A binder to this site had to cover a largely helical surface on which hydrocarbon and aromatic side chains lie among charged and polar ones. The chemical problem was to bury the greasy parts without leaving the charges and hydrogen-bonding groups short of partners. The target was a RelE/ParE family toxin of a type II toxin-antitoxin system from Mammaliicoccus sciuri, possibly a single domain of it, and the binder was a 121-residue nanobody.

Target sequence: MRVYIEIVNKDLEKIRKSNSSTRNSVFGHISYLEGAGTEVRRPKADKVEKDIWELRPKKYRILYTYINNEAYLLVVFKKSGNKIPTKELELARKRLETLK

Starting nanobody: QVQLQESGGGLEQPGGSLRLSCATSGVGFIIFETGWYRQAPGKQRELVATFVLSTLTFYADFVEGRFTISRDNAKNTVYLQMNGLRPEDTAVYYCHANAVDRPNGEIGEYWGQGTQVTVSS

Folding the sequences together gives this model.
Amino acid sequence: MRVYIEIVNKDLEKIRKSNSSTRNSVFGHISYLEGAGTEVRRPKADKVEKDIWELRPKKYRILYTYINNEAYLLVVFKKSGNKIPTKELELARKRLETLK
Amino acid sequence: QVQLQESGGGLEQPGGSLRLSCATSGVGFIIFETGWYRQAPGKQRELVATFVLSTLTFYADFVEGRFTISRDNAKNTVYLQMNGLRPEDTAVYYCHANAVDRPNGEIGEYWGQGTQVTVSS
């Protein structure tokens, strides 16, 4: 499955400078999504709400959507607890609307 | 498993050019990062340049626009074009790759054997 990363390029550039374990987990999860498409599952991915999914790498969360059998990364943020912060989810919804 | 084979190192004069090649092979893996590190005598191994996912490239500050990383997917080969070589570029250059196992999504890190680059007047 093609994965579009352009919306979050700046976040990914910053994460590349992280320690190797963290950045490899982040980039590895994106590549897993590319290879697995809609077959992604726990613990690497989970559904958040209608049209919004999450990848679960070390220290980070990546919100994404499926549109026309392709994936679009919407938001990248540091994990700070078990719940997605409201601001990050609202940003994902806003960005999703610009793709429709 | 992923295998990496470097070539293209050698001796050059300051201001000269070299092109390093890294041929990659591996069944059942998705390579998500391929790049170059270098290690000079008595120094820590340091990143030179890397190509990540489909479009992201990163260069160390000391590259200063002199080196270009590129990929030829038909040949499964990543290149480092090194222009404007300086004596401080003298080091062993290592190809490096990160890959994910397609069936399980497990991440692996791989290194080549290294190729010597020597820049001297």

All structures and binding outcomes were computed by a model assessing predicted interfaces, and none was measured. Residues were numbered sequentially along each chain, not by an antibody scheme.

In the starting design, CDR1 placed F32 against target N24, F27, G28 and S31, while E33 formed a salt bridge with target R23. CDR2 supplied the hydrophobic residues V52, L53, L56 and F58, and CDR3 reached the target through N98, V100 and I107. Each round made changes to the binder and was compared with the reference, the best design up to that point.

Introducing V52→I/S54→R in the first round gave a predicted improvement in binding. In CDR2, V52 had rested against target F27, and the larger isoleucine kept that contact while also reaching target R16. S54 had no steady partner, whereas arginine formed a salt bridge with target E34. Binder F58 lost its contact with target E13. Fuller packing and the new charge pair could each have helped, but their shares were not separated. Both changes entered the reference.

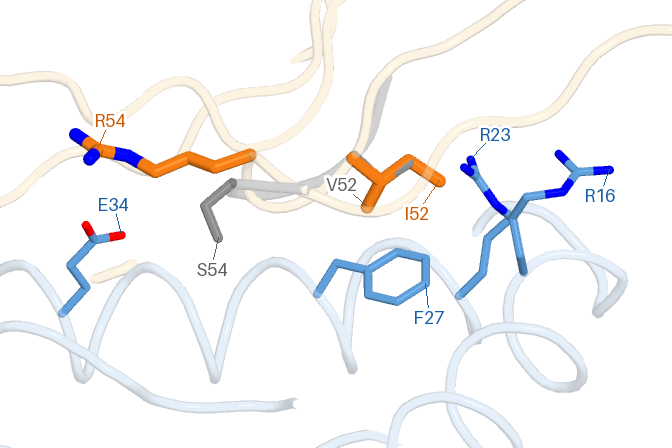
V52→I/S54→R with target R16, R23, F27 and E34; in the close-ups, old side chains are gray, new ones orange and target residues blue. Dashes in these pictures mark polar contacts in a single prediction; some don't hold up in repeat predictions, and the text doesn't count them.

The binding call for I30→N/T55→V was essentially no predicted change. At CDR1 position 30, asparagine replaced a packing contact with target S31 by a hydrogen bond to its backbone. In CDR2, valine sat against target I5, which T55 had only grazed. Elsewhere, binder V100 gained target G28, but L53 lost target I5 and I107 lost target N24. These trades may have cancelled, and the reference stayed.

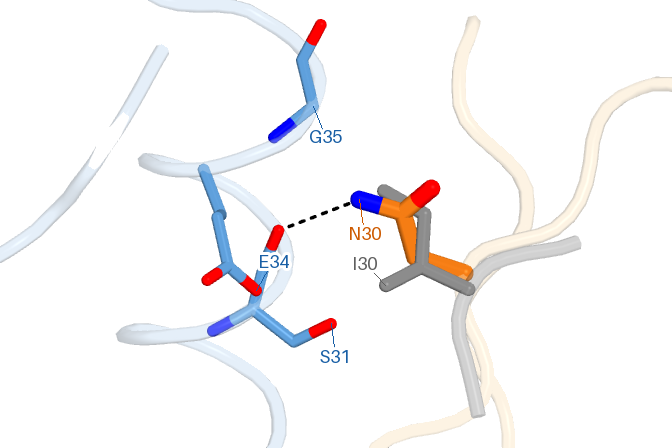
I30→N with target S31, E34 and G35.

The modelled interface after I52→M was plausibly less stable. Methionine touched the same target residues as isoleucine, R16 and F27, so the contacts did not explain the decline. A flexible, unbranched chain may have filled this space less well than a compact, branched one. I52 was retained.

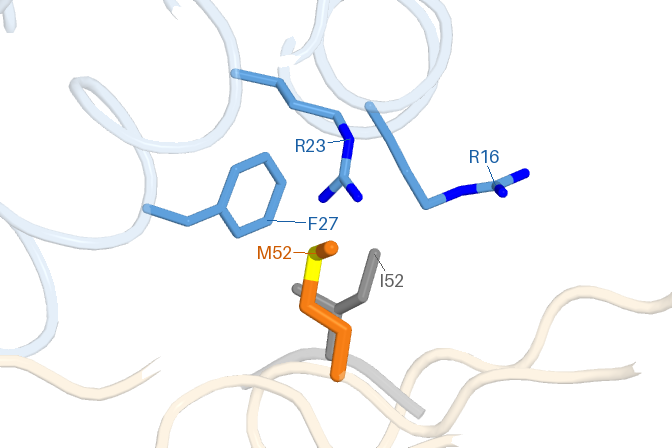
I52→M with target R16, R23 and F27.

For F32→L/G105→K, the model expected binding to fall sharply. Binder F32 had lain across four residues of a target helix, and the backbone of G105 in CDR3 had hydrogen-bonded to target K44. The variant could not be placed reliably on the target, so its contacts were unknown. Losing the flat ring or bringing a positive charge near K44 might have been responsible. Neither change was kept.

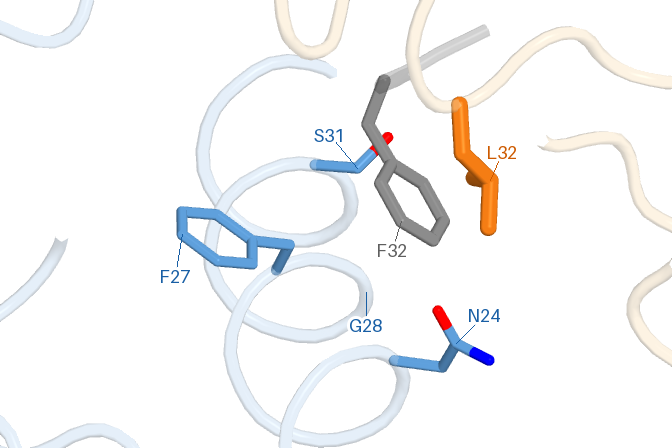
F32→L with target N24, F27, G28 and S31.

The binder was next changed by F32→H/R54→N, and a severe impairment of predicted binding followed. Histidine still met target F27, G28 and S31 and hydrogen-bonded to target N24, but N54 found no steady partner, ending the salt bridge with target E34. The binder shifted on the surface, and its L53 left target I5. A more polar ring and a missing charge pair were both plausible costs, and the pair was discarded.

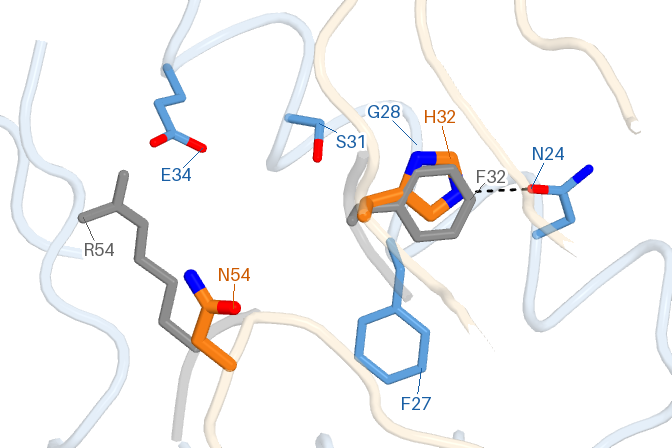
F32→H/R54→N with target N24, F27, G28, S31 and E34.

Once E33→N was in the sequence, predicted affinity was far lower. The shorter, neutral amide could not reproduce the salt bridge from CDR1 to target R23, and the model settled on no dependable binding arrangement. Since the change came alone, it suggested that this charge pair helped anchor the nanobody. E33 remained.

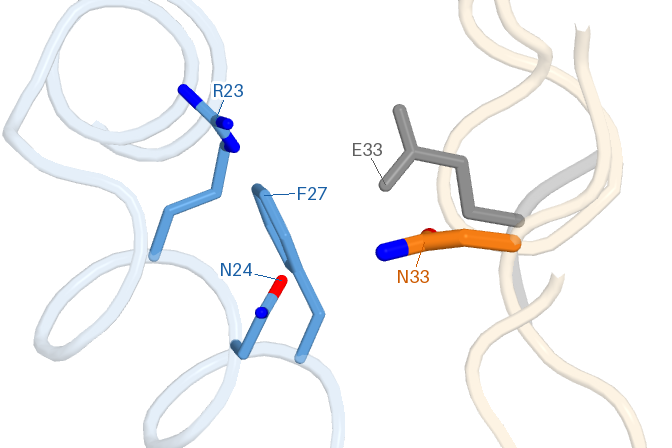
E33→N with target R23, N24 and F27.

Introducing D101→S/G105→S into CDR3 produced a decline in modelled binding. D101 had only brushed target Y32, and serine there made no lasting contact. S105 leaned against target K44 in place of the glycine's backbone hydrogen bond. Binder F58 regained target E13, but binder F32 and V100 both lost target S31, which hinted that the altered loop had loosened the fit along the helix. The reference was unchanged.

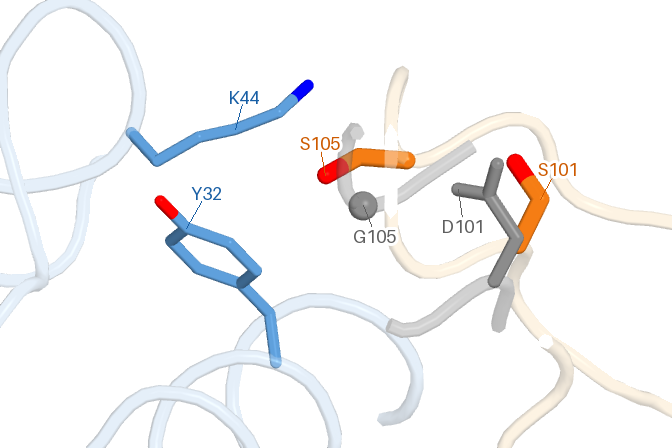
D101→S/G105→S with target Y32 and K44.

The binding call for T55→P/G105→N was a large predicted loss. T55 had made only marginal contact with target I5, and G105 had provided the backbone bond to target K44. No trustworthy complex emerged for the variant. Proline restricts the backbone and asparagine lacks some of glycine's freedom, so either loop might have been distorted. Both changes were dropped.

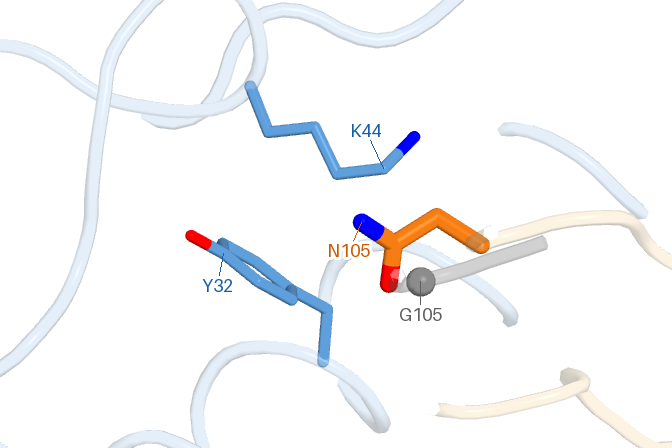
G105→N with target Y32 and K44.

With E33→W/N98→L, the computed interface was plausibly less stable. Tryptophan lay against target R16 and R23 but gave up the salt bridge. In CDR3, leucine pressed against target N24, where N98 had only skimmed R23 and N24. Binder I30 lost target S31, and binder F32 lost target N24. The added hydrophobic surface apparently did not repay these losses, and the pair was set aside.

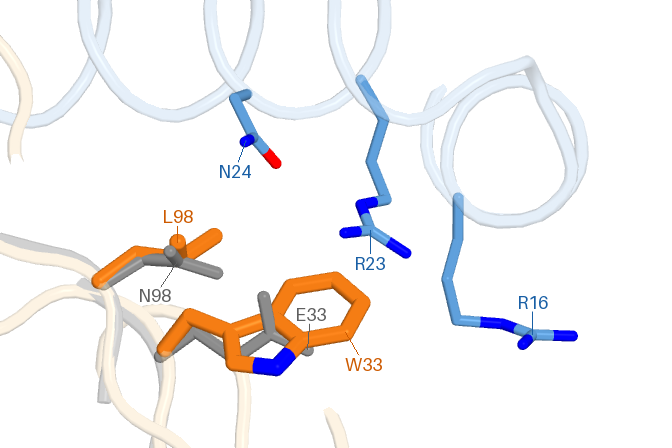
E33→W/N98→L with target R16, R23 and N24.

For F32→Y, the model expected binding to fall steeply. The ring kept target F27, G28 and S31, and the new residue hydrogen-bonded to the backbone of target N24. Binder V100 gained target G28, while binder I30 lost target S31. These modest differences did not account for so large a drop, although the added hydroxyl may have been costly to fit or bury against the helix. F32 stayed.

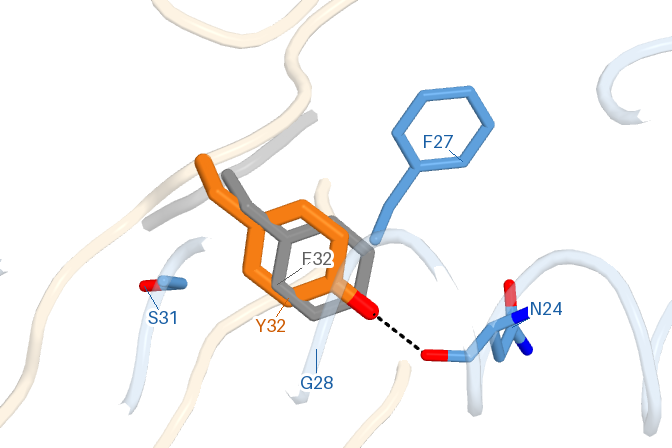
F32→Y with target N24, F27, G28 and S31.

Changing the binder by F32→Y/F58→L led to impaired predicted binding. The tyrosine made the same contacts as in the previous round, and L58 met target R16 as F58 had. In CDR2, L56 gained target F27 and the T57 backbone hydrogen-bonded to target R16. The shifts at binder I30 and V100 recurred, and I107 lost target N24. The decline was milder than with tyrosine alone, so L58 may have compensated in part, but it was not tested by itself. Neither change was adopted.

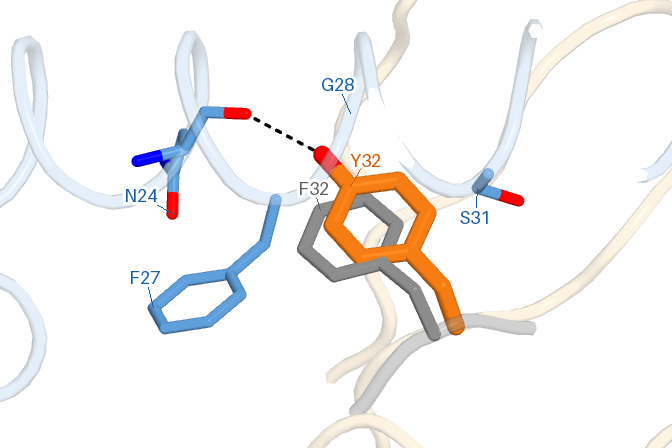
F32→Y with target N24, F27, G28 and S31.

Once F32→W/I107→P was in place, expected affinity was lower. Tryptophan retained target N24, F27 and S31 but not G28. Proline in CDR3 gave up the contacts of I107 with target N24 and G28, although binder V100 picked up G28. A glycine leaves a shallow hollow on a helix, which the larger ring may have fitted poorly, but the proline could equally have caused the loss. The reference stood.

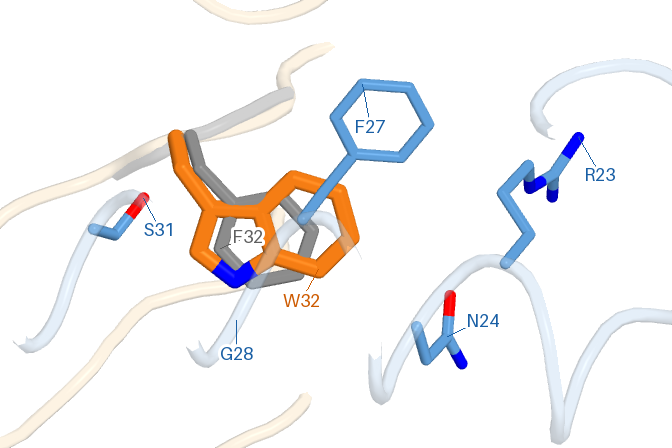
F32→W with target R23, N24, F27, G28 and S31.

Introducing F32→L alone brought a large decline in predicted binding. As in the fourth round, the model could not position the binder with confidence, so this change was sufficient for such a loss without K105. Leucine is hydrophobic but smaller and not flat, which implied that the patch formed by target N24, F27, G28 and S31 needed the shape of the phenyl ring. The change was rejected.

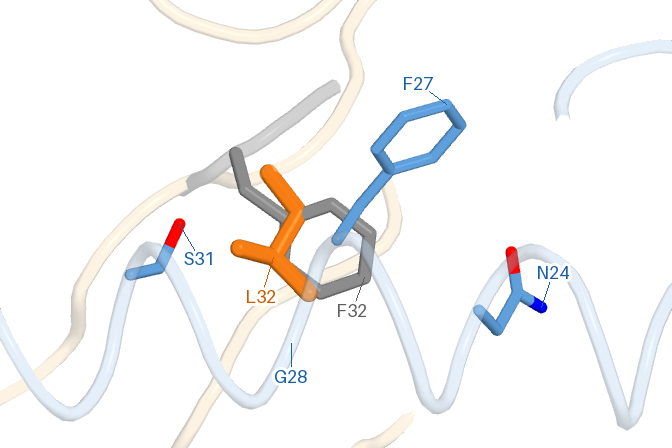
F32→L, with the variant laid onto the earlier design's pose, beside target N24, F27, G28 and S31.

The binding call for A99→G was a predicted gain. Neither residue at this CDR3 position made steady contact with the target, but the neighbouring V100 now reached target G28. Glycine may have let the loop settle more comfortably. The V100 contact had also appeared in variants that did not improve, so it was at most a partial explanation. G99 joined the reference.

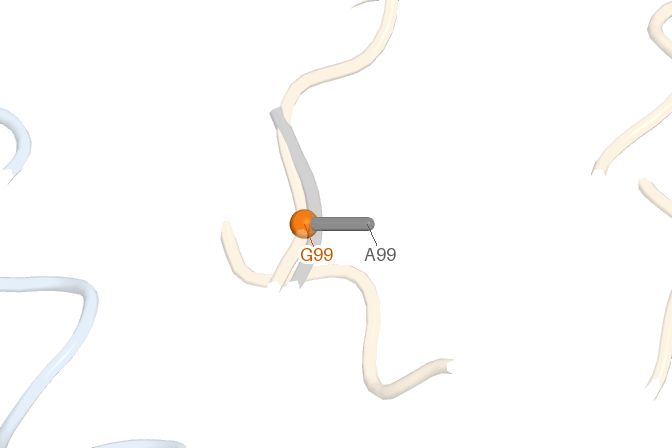
A99→G, with no target residue close enough to be drawn.

After F32→L/N104→M, the modelled interface was plausibly much less stable. N104 in CDR3 had only grazed target Y32 and K44, and the variant yielded no reliable complex in which to judge methionine. Removing the phenyl ring had already been enough for a similar result, and G99 evidently did not rescue this pair. Neither change was carried forward.

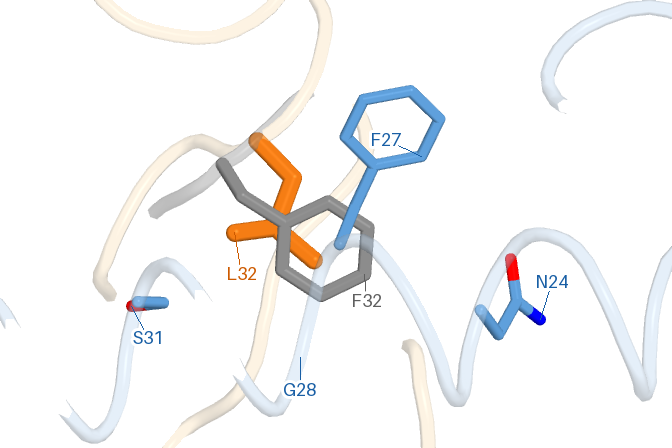
F32→L with target N24, F27, G28 and S31.

For G105→W/I107→S, the model expected binding to fall. In the current reference, G105 only brushed target Y32 and K44, and tryptophan made firmer contact with both. S107 still touched target N24, though with less hydrocarbon than isoleucine. Binder F32 and V100 both lost target S31, as in the seventh round. The bulky ring or the smaller residue at 107 may have unseated them, and the pair was not kept.

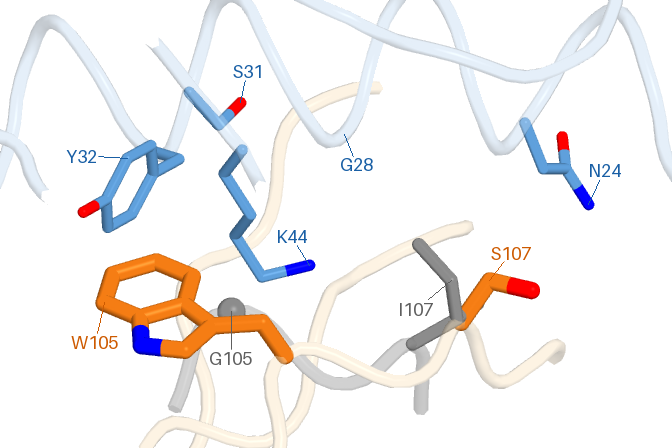
G105→W/I107→S with target N24, G28, S31, Y32 and K44.

The binder was then changed by G105→Y/I107→L, and enhanced predicted binding followed. Tyrosine lay against target Y32 and G35, while leucine preserved a hydrophobic contact with target N24. Binder F32 and V100 kept their hold on target S31. The ring probably extended the interface along the helix without disturbing its centre, although the two changes were not tested apart. Both entered the reference.

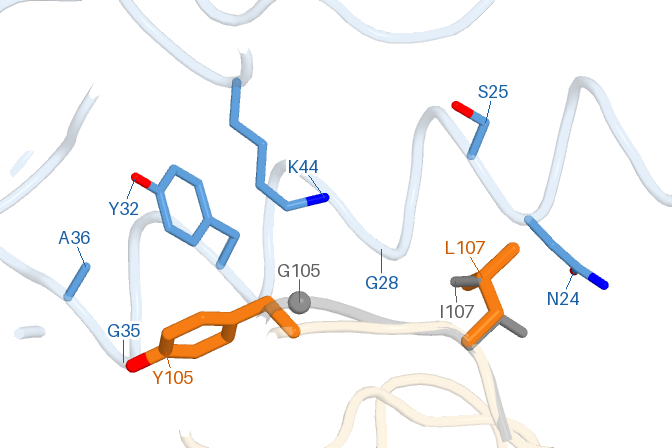
G105→Y/I107→L with target N24, S25, G28, Y32, G35, A36 and K44.

This design, carrying V52→I/S54→R/A99→G/G105→Y/I107→L, was the best overall. Its interface was modelled with confidence, and its predicted binding was far better than that of the starting nanobody.

Final nanobody: QVQLQESGGGLEQPGGSLRLSCATSGVGFIIFETGWYRQAPGKQRELVATFILRTLTFYADFVEGRFTISRDNAKNTVYLQMNGLRPEDTAVYYCHANGVDRPNYELGEYWGQGTQVTVSS

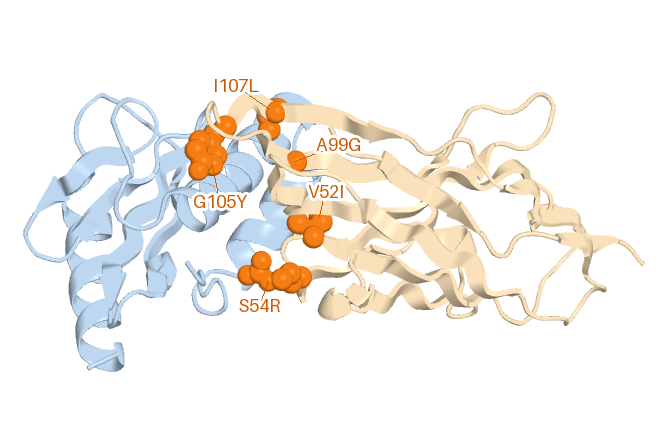
The whole final complex, with the target pale blue, the binder pale orange and side chains that differ from the start as orange spheres.

The predictions favored an interface built on two CDR1 residues: phenylalanine at binder position 32, lying across target N24, F27, G28 and S31, and glutamate at 33, paired with target R23. In CDR2 they favored isoleucine at 52 against target R16 and F27, together with arginine at 54 opposite target E34, while L53, L56 and F58 supplied hydrophobic cover for target I5, F27, I30 and R16. In CDR3 they favored glycine at 99, with V100 resting on target G28 and S31, and the combination of tyrosine at 105 against target Y32 and G35 with leucine at 107 against target N24.

The clearest changes to avoid were leucine or tyrosine at binder position 32, asparagine at 33 and methionine at 52, each predicted to weaken binding by itself. More broadly, every variant that replaced binder F32, gave up either salt bridge or introduced proline fared worse in the model, even when it made new contacts elsewhere.